# Antibody Fv mutations at the spectrin PH domain

The target was the PH domain of human spectrin beta chain, non-erythrocytic 2.

Target sequence: QEQMEGMLCRKQEMEAFGKKAANRSWQNVYCVLRRGSLGFYKDAKAASAGVPYHGEVPVSLARAQGSVAFDYRKRKHVFKLGLQDGKEYLFQAKDEAEMSSWLRVVNAAIA

Starting Fv, numbered sequentially along each chain: VH: QVQLVQSGAEVKKPGASVKVSCKGSGYTSIDYYIHWVRQAPGQRLEWIGEILVRNGKTKYNQKFKGRVTLTVDISASTAYMELSSLRSEDTAVYYCARAYPPKDIIISNAIWGQGTLVTVSS VL: DVVMTQSPLSLPVTPGEPASISCRSSQSLDDDGDPTGLNWYLQKPGQSPQLLIYGVSNRFSGVPDRFSGSGSGTDFTLKISRVEAEDVGVYYCMQDDHDPYTFGQGTKVEIK

This is the structural model for those sequences.
């Protein structure tokens, strides 16, 4: 089972197919990938306590798509995650290596 | 000291092509765009297009699509802009510009080359 | 294309006095979760453009704090709190939110 956790900066672009998210701002979130799901938390302490970020339930990576966001020009080290239900997120890592590690683990969990 | 140094001035006849080079130094990352912008005498700046150095992906101002080709040679740290079917209206100073990626964001068109005058006259 | 319209086109100033340049876009440049792509450049005589302000209000590295930007939607302003002789040149606003990227016509700032 692929597992990974850490702080990322997250921007939700789509909340469903054809529908832009109501809040598309960048937010720092602690991400926990476990058992094919990606959970969001305020920080590592909140993750340990099981207190989700703004009540958000973990999202399923089943049949998701992860890729480097080369067409996104506003920030560096950004990857895109498209979910089966049409949700779409951008995630910014601190550097190229962290972005590559997240993508490798996310894509392994999708498979 | 990121620098962009462009090739020298060119004089061309209508119908010819010109290829302007833009050599970069002072940086190693290839995850940035090179933009091309021109300025006809006494006129405003006009964006021509952009190219992502890593993979050569381009986007062009539709006004120039079909006449402009942007390329990069990563090993030479050099970007190129080729403009074909030149007209007298293409007489301008042509600039390359690149992003400056400080920490978390990319500041587009922050570092500019010195400009290349292209004169098109019969 | 998004048309950027600057006012005034010519701005003679006395050194030490403030200056203000307006830029209006033909379409809204409203924030979609990223900084609004409204930028300001100065082109000094005989030089390449140099970036002053990006994302409406952020000063680029090395730009003096007498330069400030503000605005939203379709209306944007560059202010120079105390004009110095080295500030002469043509100021351009530029948007990079919509393809193609477009510049204003320029505002020539000169000492009177």
């Amino acid at each position: 089972q692929e597992q990974m956790e850490g702080m990322l900066c997250r921007k939700q672009e789509m909340e469903a197919f054809g529908k832009k998210a109501a809040n598309r701002s960048w937010q720092n979130v602690y991400c926990v990938l476990r058992r094919g799901s990606l959970g969001f938390y305020k920080d590592a302490k909140a993750a340990s306590a099981g207190v989700p970020y703004h009540g958000e339930v973990p999202v399923s990576l089943a049949r998701a798509q992860g890729s480097v966001a080369f067409d996104y020009r506003k920030r560096k080290h950004v990857f895109k995650l498209g979910l089966q239900d049409g949700k779409e997120y951008l995630f910014q890592a601190k550097d190229e290596a962290e972005m590559s590690s997240w993508l490798r683990v996310v894509n392994a969990a999708i498979a | 000291q990121v620098q962009l140094v462009q090739s020298g001035a060119e004089v061309k006849k209508p119908g010819a092509s010109v290829k302007v080079s833009c050599k970069g130094s002072g940086y190693t990352s290839i995850d940035y765009y090179i933009h091309w912008v021109r300025q006809a005498p006494g006129q405003r700046l006009e964006w021509i297009g952009e190219i992502l150095v890593r993979n050569g992906k381009t986007k062009y101002n539709q006004k120039f699509k079909g006449r402009v080709t942007l390329t990069v040679d990563i090993s030479a740290s050099t970007a190129y802009m080729e403009l074909s079917s030149l007209r007298s209206e293409d007489t301008a100073v042509y600039y390359c510009a690149r992003a400056y990626p400080p920490k978390d964001i990319i500041i587009s068109n922050a570092i500019w080359g010195q400009g290349t005058l292209v004169t098109v006259s019969s | 294309d998004v048309v950027m319209t600057q006012s005034p086109l010519s701005l003679p100033v006395t050194p030490g006095e403030p200056a203000s340049i307006s830029c209006r876009s033909s379409q809204s440049l409203d924030d979609d979760g990223d900084p609004t792509g409204l930028n300001w450049y100065l082109q000094k005589p005989g030089q390449s453009p140099q970036l002053l302000i990006y994302g409406v209000s952020n000063r680029f590295s090395g730009v003096p704090d007498r330069f400030s930007g503000s605005g939203s939607g379709t209306d944007f302003t560059l202010k120079i709190s105390r004009v110095e002789a080295e500030d002469v040149g043509v100021y351009y606003c530029m948007q990079d939110d919509h393809d193609p990227y477009t510049f204003g016509q320029g505002t020539k700032v000169e000492i009177k």

All structures and binding effects here were model predictions, and experiments might show something different.

## CDR-H3 and neighbouring loops

The first mutant was heavy-chain L52F+P101D. The starting Fv could not be placed reliably on the target, so the original contacts were unknown. The predicted effect on binding was a slight improvement, and this mutant became the baseline. Heavy-chain D101 lay against target K76 in a salt bridge, whereas heavy-chain F52 made no consistent contact. Charge pairing was the likelier contributor, although neither mutation was tested alone.

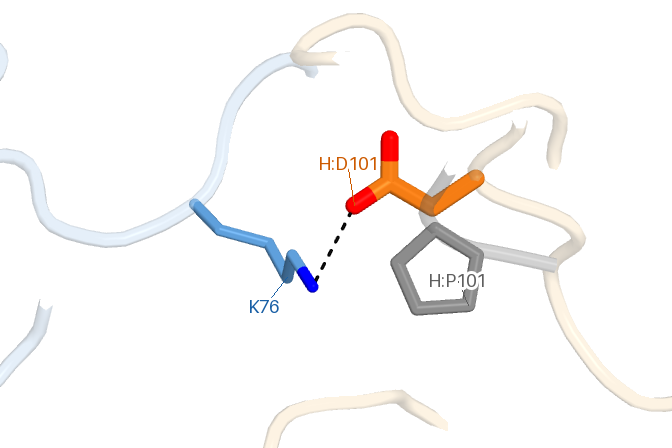
Heavy-chain P101D beside target K76, with the old side chain gray, the new one orange and the target blue. Each close-up shows one of several predicted models, with close polar atoms joined by dashes; only those that persist from model to model count as bonds in the text.

Next came heavy-chain Y33F+K103Y+D104P with light-chain P35E. In the heavy chain, Y33 had hydrogen-bonded to the target F70 backbone and leaned on target R73, K103 had lacked a lasting partner, and D104 had grazed target K74, R75, K76 and Q92. The light-chain P35 backbone had bonded to target K74. In the model, these mutations made the binder stickier, and all were kept. Heavy-chain F33 stayed on target R73, heavy-chain Y103 rested against target Q92 and K94, and the heavy-chain P104 backbone bonded to target Q92. Light-chain E35 preserved the backbone bond and added a salt bridge to target R75. Proline may have stiffened CDR-H3 usefully, but individual contributions were unresolved.

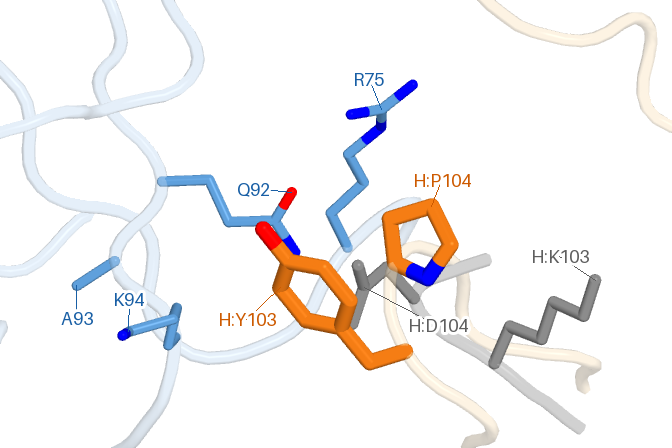
Heavy-chain K103Y+D104P with target R75, Q92, A93 and K94.

Heavy-chain P102L+I106A replaced a proline without stable contacts and an isoleucine that lay along target R73 to K76, bonded backbone to backbone with target K74. Predicted binding was higher, and the pair joined the baseline. Heavy-chain L102 found no steady partner, and heavy-chain A106 retained only the backbone bond. The contacts did not explain the gain, though a smaller side chain might have relieved crowding.

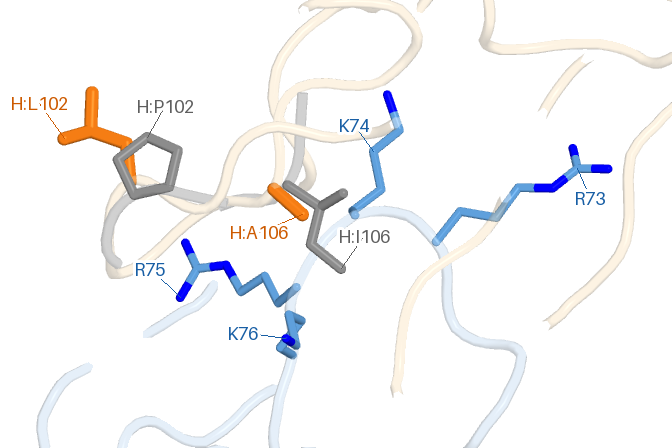
Heavy-chain P102L+I106A with target R73, K74, R75 and K76.

## Light-chain aspartates

Light-chain D32T+D97W replaced aspartates that had made, respectively, a backbone hydrogen bond to target K11 and a salt bridge to target K74. The computed result was a severe impairment, and the baseline stood. No reliable complex emerged. Losing negative charge beside a basic surface, or adding tryptophan's bulk, could have been responsible.

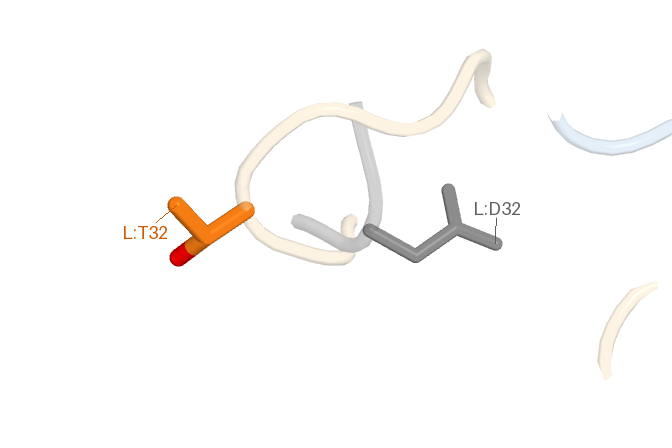
Light-chain D32T, with the old binder overlaid on the new pose and no target residue near enough to draw.

Light-chain D99W removed an aspartate salt-bridged to target R73. It left the modelled binder about as sticky as before and was not kept. The tryptophan lay against target R73, as did heavy-chain E50, while heavy-chain K57 and A106 met target D71 and R75, respectively. Target R73 lost its hydrogen bond with light-chain Y101 but also its like-charged neighbour, heavy-chain K59. Added packing and reduced repulsion may have offset the lost polar bonds.

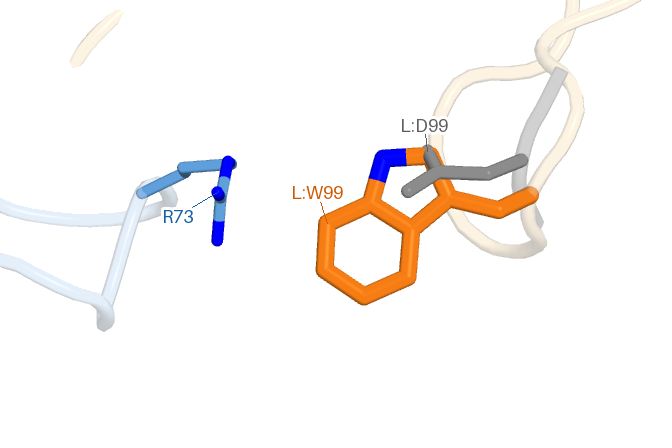
Light-chain D99W beside target R73.

## The CDR-H3 tip and CDR-L1

In heavy-chain I105W+A106Q, the original isoleucine had brushed target K74 and R75, and the alanine had held the backbone bond with target K74. Predicted binding was far lower, so the pair was dropped. The binder had no dependable placement, suggesting that larger side chains fitted poorly where the two backbones met.

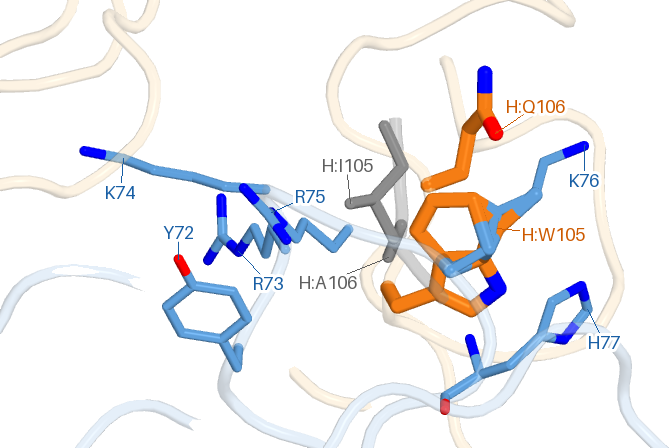
Heavy-chain I105W+A106Q with target Y72 to H77, the old binder overlaid on the new pose.

Heavy-chain Y103F+P104E altered the tyrosine resting on target Q92 and K94 and the proline that touched target R75 and bonded to target Q92. A large impairment was predicted, and the baseline was unchanged. The binding geometry became uncertain, perhaps through loss of the tyrosine hydroxyl or of proline's restraint on the loop.

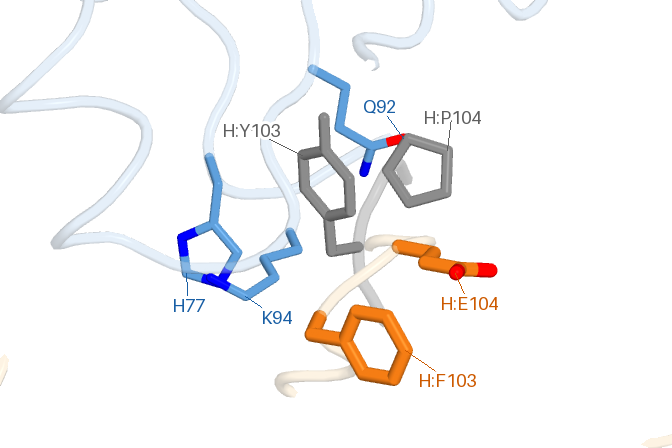
Heavy-chain Y103F+P104E with target H77, Q92 and K94, the old binder overlaid on the new pose.

Light-chain E35L replaced a glutamate whose only contact in this baseline was its backbone bond to target K74. It rendered the modelled binder stickier and was carried forward. Leucine kept that bond, while light-chain D32 gained a salt bridge to target K74, light-chain D34 settled against target W26, and heavy-chain S29 hydrogen-bonded to target K76. The benefit therefore seemed indirect, possibly a reseating of the loops.

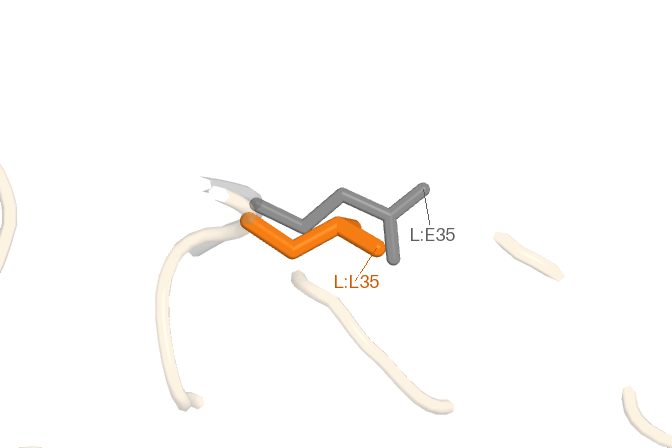
Light-chain E35L, with no target residue near enough to draw.

## Around target K76 and K94

Heavy-chain D31Y replaced an aspartate that only skimmed target K76 and E96. Predicted binding held roughly steady, and the baseline was retained. The tyrosine nestled against target V68, K76, H77 and M99, with hydrogen bonds from its backbone to target K76 and from its side chain to the target H77 backbone. Heavy-chain N55 also reached target F70. However, target K76 lost its bond to heavy-chain S29 and came near the like-charged heavy-chain R98, and heavy-chain F33 left target D71. These costs plausibly cancelled the gains.

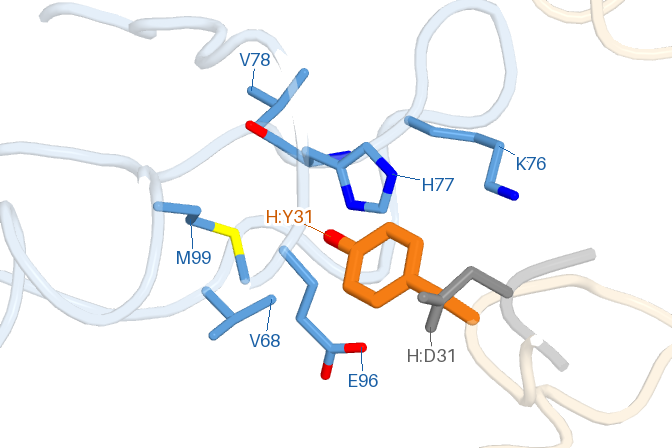
Heavy-chain D31Y with target V68, K76, H77, V78, E96 and M99.

Heavy-chain D101E+Y103Q changed the aspartate paired with target K76 and the tyrosine lying on target K94. The prediction was an impairment, and neither was adopted. Glutamate preserved the salt bridge and packing, while glutamine traded ring contact for a hydrogen bond to the target K94 backbone. An aromatic face may have suited lysine's hydrocarbon stem better, although the longer acid could also have hurt.

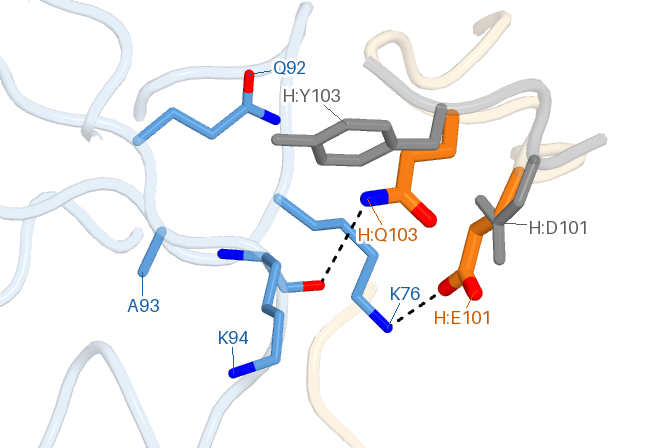
Heavy-chain D101E+Y103Q with target K76, Q92, A93 and K94.

Heavy-chain D31E+R54Y+Y103N+I105R followed. The arginine had rested on target F70 and the tyrosine on target K94; the aspartate had grazed target K76 and E96, and the isoleucine target K74 and R75. The set made the modelled binder far less sticky and was discarded. No trustworthy complex was available to explain this, but losing the ring at heavy-chain 103 and placing arginine near basic target residues were possible causes.

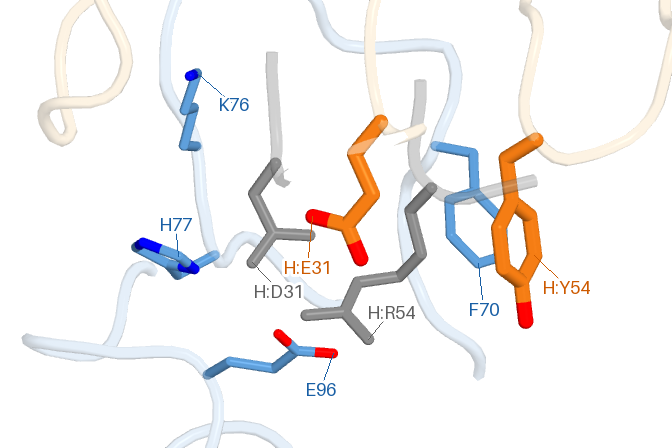
Heavy-chain D31E+R54Y with target F70, K76, H77 and E96.

Heavy-chain Y103F+P104E then recurred on the baseline carrying light-chain L35, where the tyrosine touched target K94 and the proline backbone bonded to target Q92. Predicted binding was lower, and the pair was again dropped. This time the binder could be placed. Heavy-chain E104 kept the bond to target Q92, packed against it and paired backbones with target K76, which heavy-chain A106 now touched. Heavy-chain F103, however, only brushed target K76 and H77. Target K76 lost its bond to heavy-chain S29, and target R73 lost its salt bridge with light-chain D99 and packing with light-chain Y101. A reshaped loop may have disturbed the wider interface.

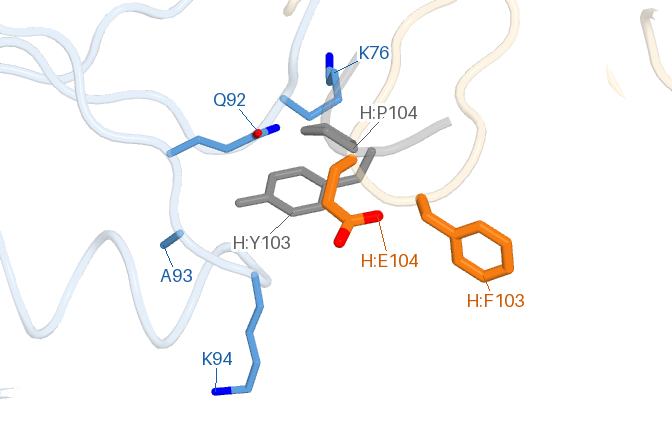
Heavy-chain Y103F+P104E with target K76, Q92, A93 and K94, the old binder overlaid on the new pose.

## CDR-H2, CDR-L3 and adjoining loops

Heavy-chain D31Y+F52K was combined with light-chain D32Q+D99E. Heavy-chain D31 had skimmed target K76 and E96, and heavy-chain F52 by now lay on target F70. Light-chain D32 had engaged target K11 and K74, and light-chain D99 target R73. The prediction was a probable wash, and the baseline stayed. Heavy-chain Y31 contacted target K76, H77 and M99 and bonded to target E96, while heavy-chain K52 stayed on target F70 and salt-bridged target D71. Light-chain E99 kept its salt bridge, but light-chain Q32 exchanged its own for a hydrogen bond to target R24. Losses elsewhere, including heavy-chain Y103 packing on target K94 and the light-chain D34 bridge to target R75, may have balanced the additions.

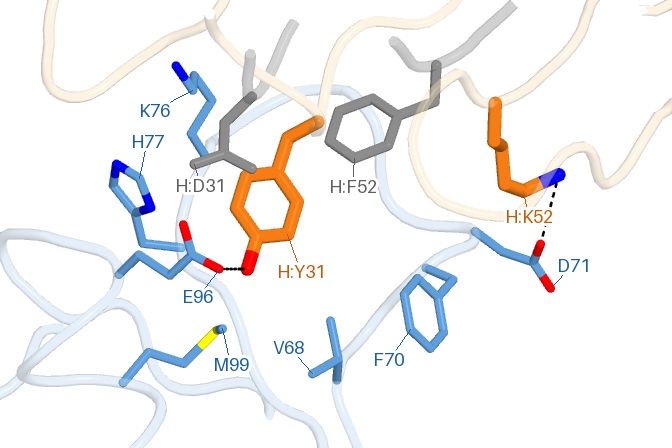
Heavy-chain D31Y+F52K with target V68, F70, D71, K76, H77, E96 and M99.

Heavy-chain E50Q+F52T+P104W was combined with light-chain Y101D. Heavy-chain E50 had salt-bridged target R73, which light-chain Y101 had both touched and hydrogen-bonded. Heavy-chain F52 and P104 had engaged target F70 and Q92, respectively. These mutations left the modelled binder far less sticky and were not kept. Heavy-chain Q50 offered target R73 only a hydrogen bond, heavy-chain T52 scarcely reached target F70, and heavy-chain Y103 left target K94. Light-chain D101 salt-bridged target R73, and heavy-chain W104 added packing on target Q92 and a backbone bond with target K76. These gains apparently could not replace the original arrangement, though no single mutation could be blamed.

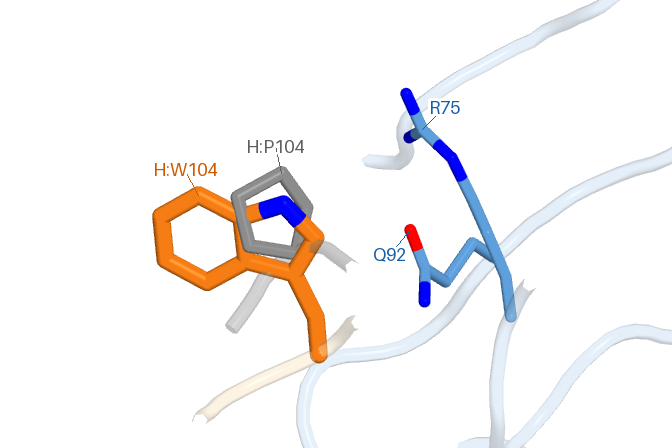
Heavy-chain P104W with target R75 and Q92.

## The assembled interface

The best design was the light-chain E35L mutant, which differed from the start by heavy-chain Y33F+L52F+P101D+P102L+K103Y+D104P+I106A and light-chain P35L. It was predicted to bind far better than the starting Fv, with moderate confidence in its interface.

Final sequence: VH: QVQLVQSGAEVKKPGASVKVSCKGSGYTSIDYFIHWVRQAPGQRLEWIGEIFVRNGKTKYNQKFKGRVTLTVDISASTAYMELSSLRSEDTAVYYCARAYDLYPIAISNAIWGQGTLVTVSS VL: DVVMTQSPLSLPVTPGEPASISCRSSQSLDDDGDLTGLNWYLQKPGQSPQLLIYGVSNRFSGVPDRFSGSGSGTDFTLKISRVEAEDVGVYYCMQDDHDPYTFGQGTKVEIK

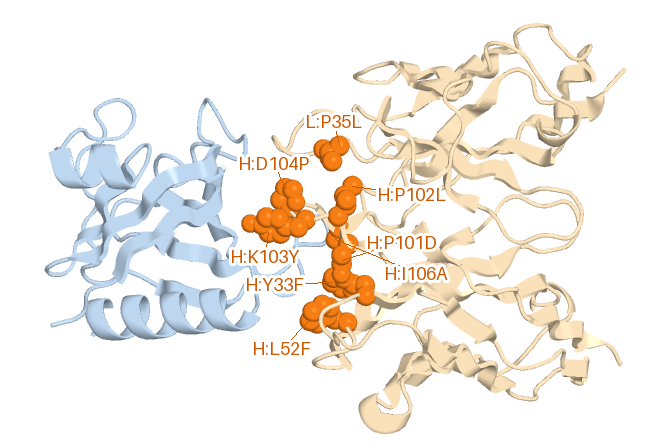
The final complex, with the target pale blue, the binder pale orange and side chains differing from the start as orange spheres.

The predictions favored acids facing the target's basic loop: heavy-chain E50 and light-chain D99 at target R73, light-chain D32 and D97 at target K74, light-chain D34 at target R75, and heavy-chain D101 at target K76. Of these, light-chain D99 could give way to tryptophan at little predicted cost. Aromatic rings supplied packing, with heavy-chain F33 and light-chain Y101 on target R73, heavy-chain F52 on target F70, and heavy-chain Y103 on target K94.

At positions bonding through the backbone, the favored design carried proline at heavy-chain 104, a small alanine at heavy-chain 106, and leucine rather than another acid at light-chain 35. The predictions disfavored combinations that enlarged heavy-chain 105 or 106, replaced heavy-chain Y103 or P104, or removed light-chain D32 and D97 together. Extra contacts at heavy-chain 31 brought no predicted advantage when established ones were lost elsewhere.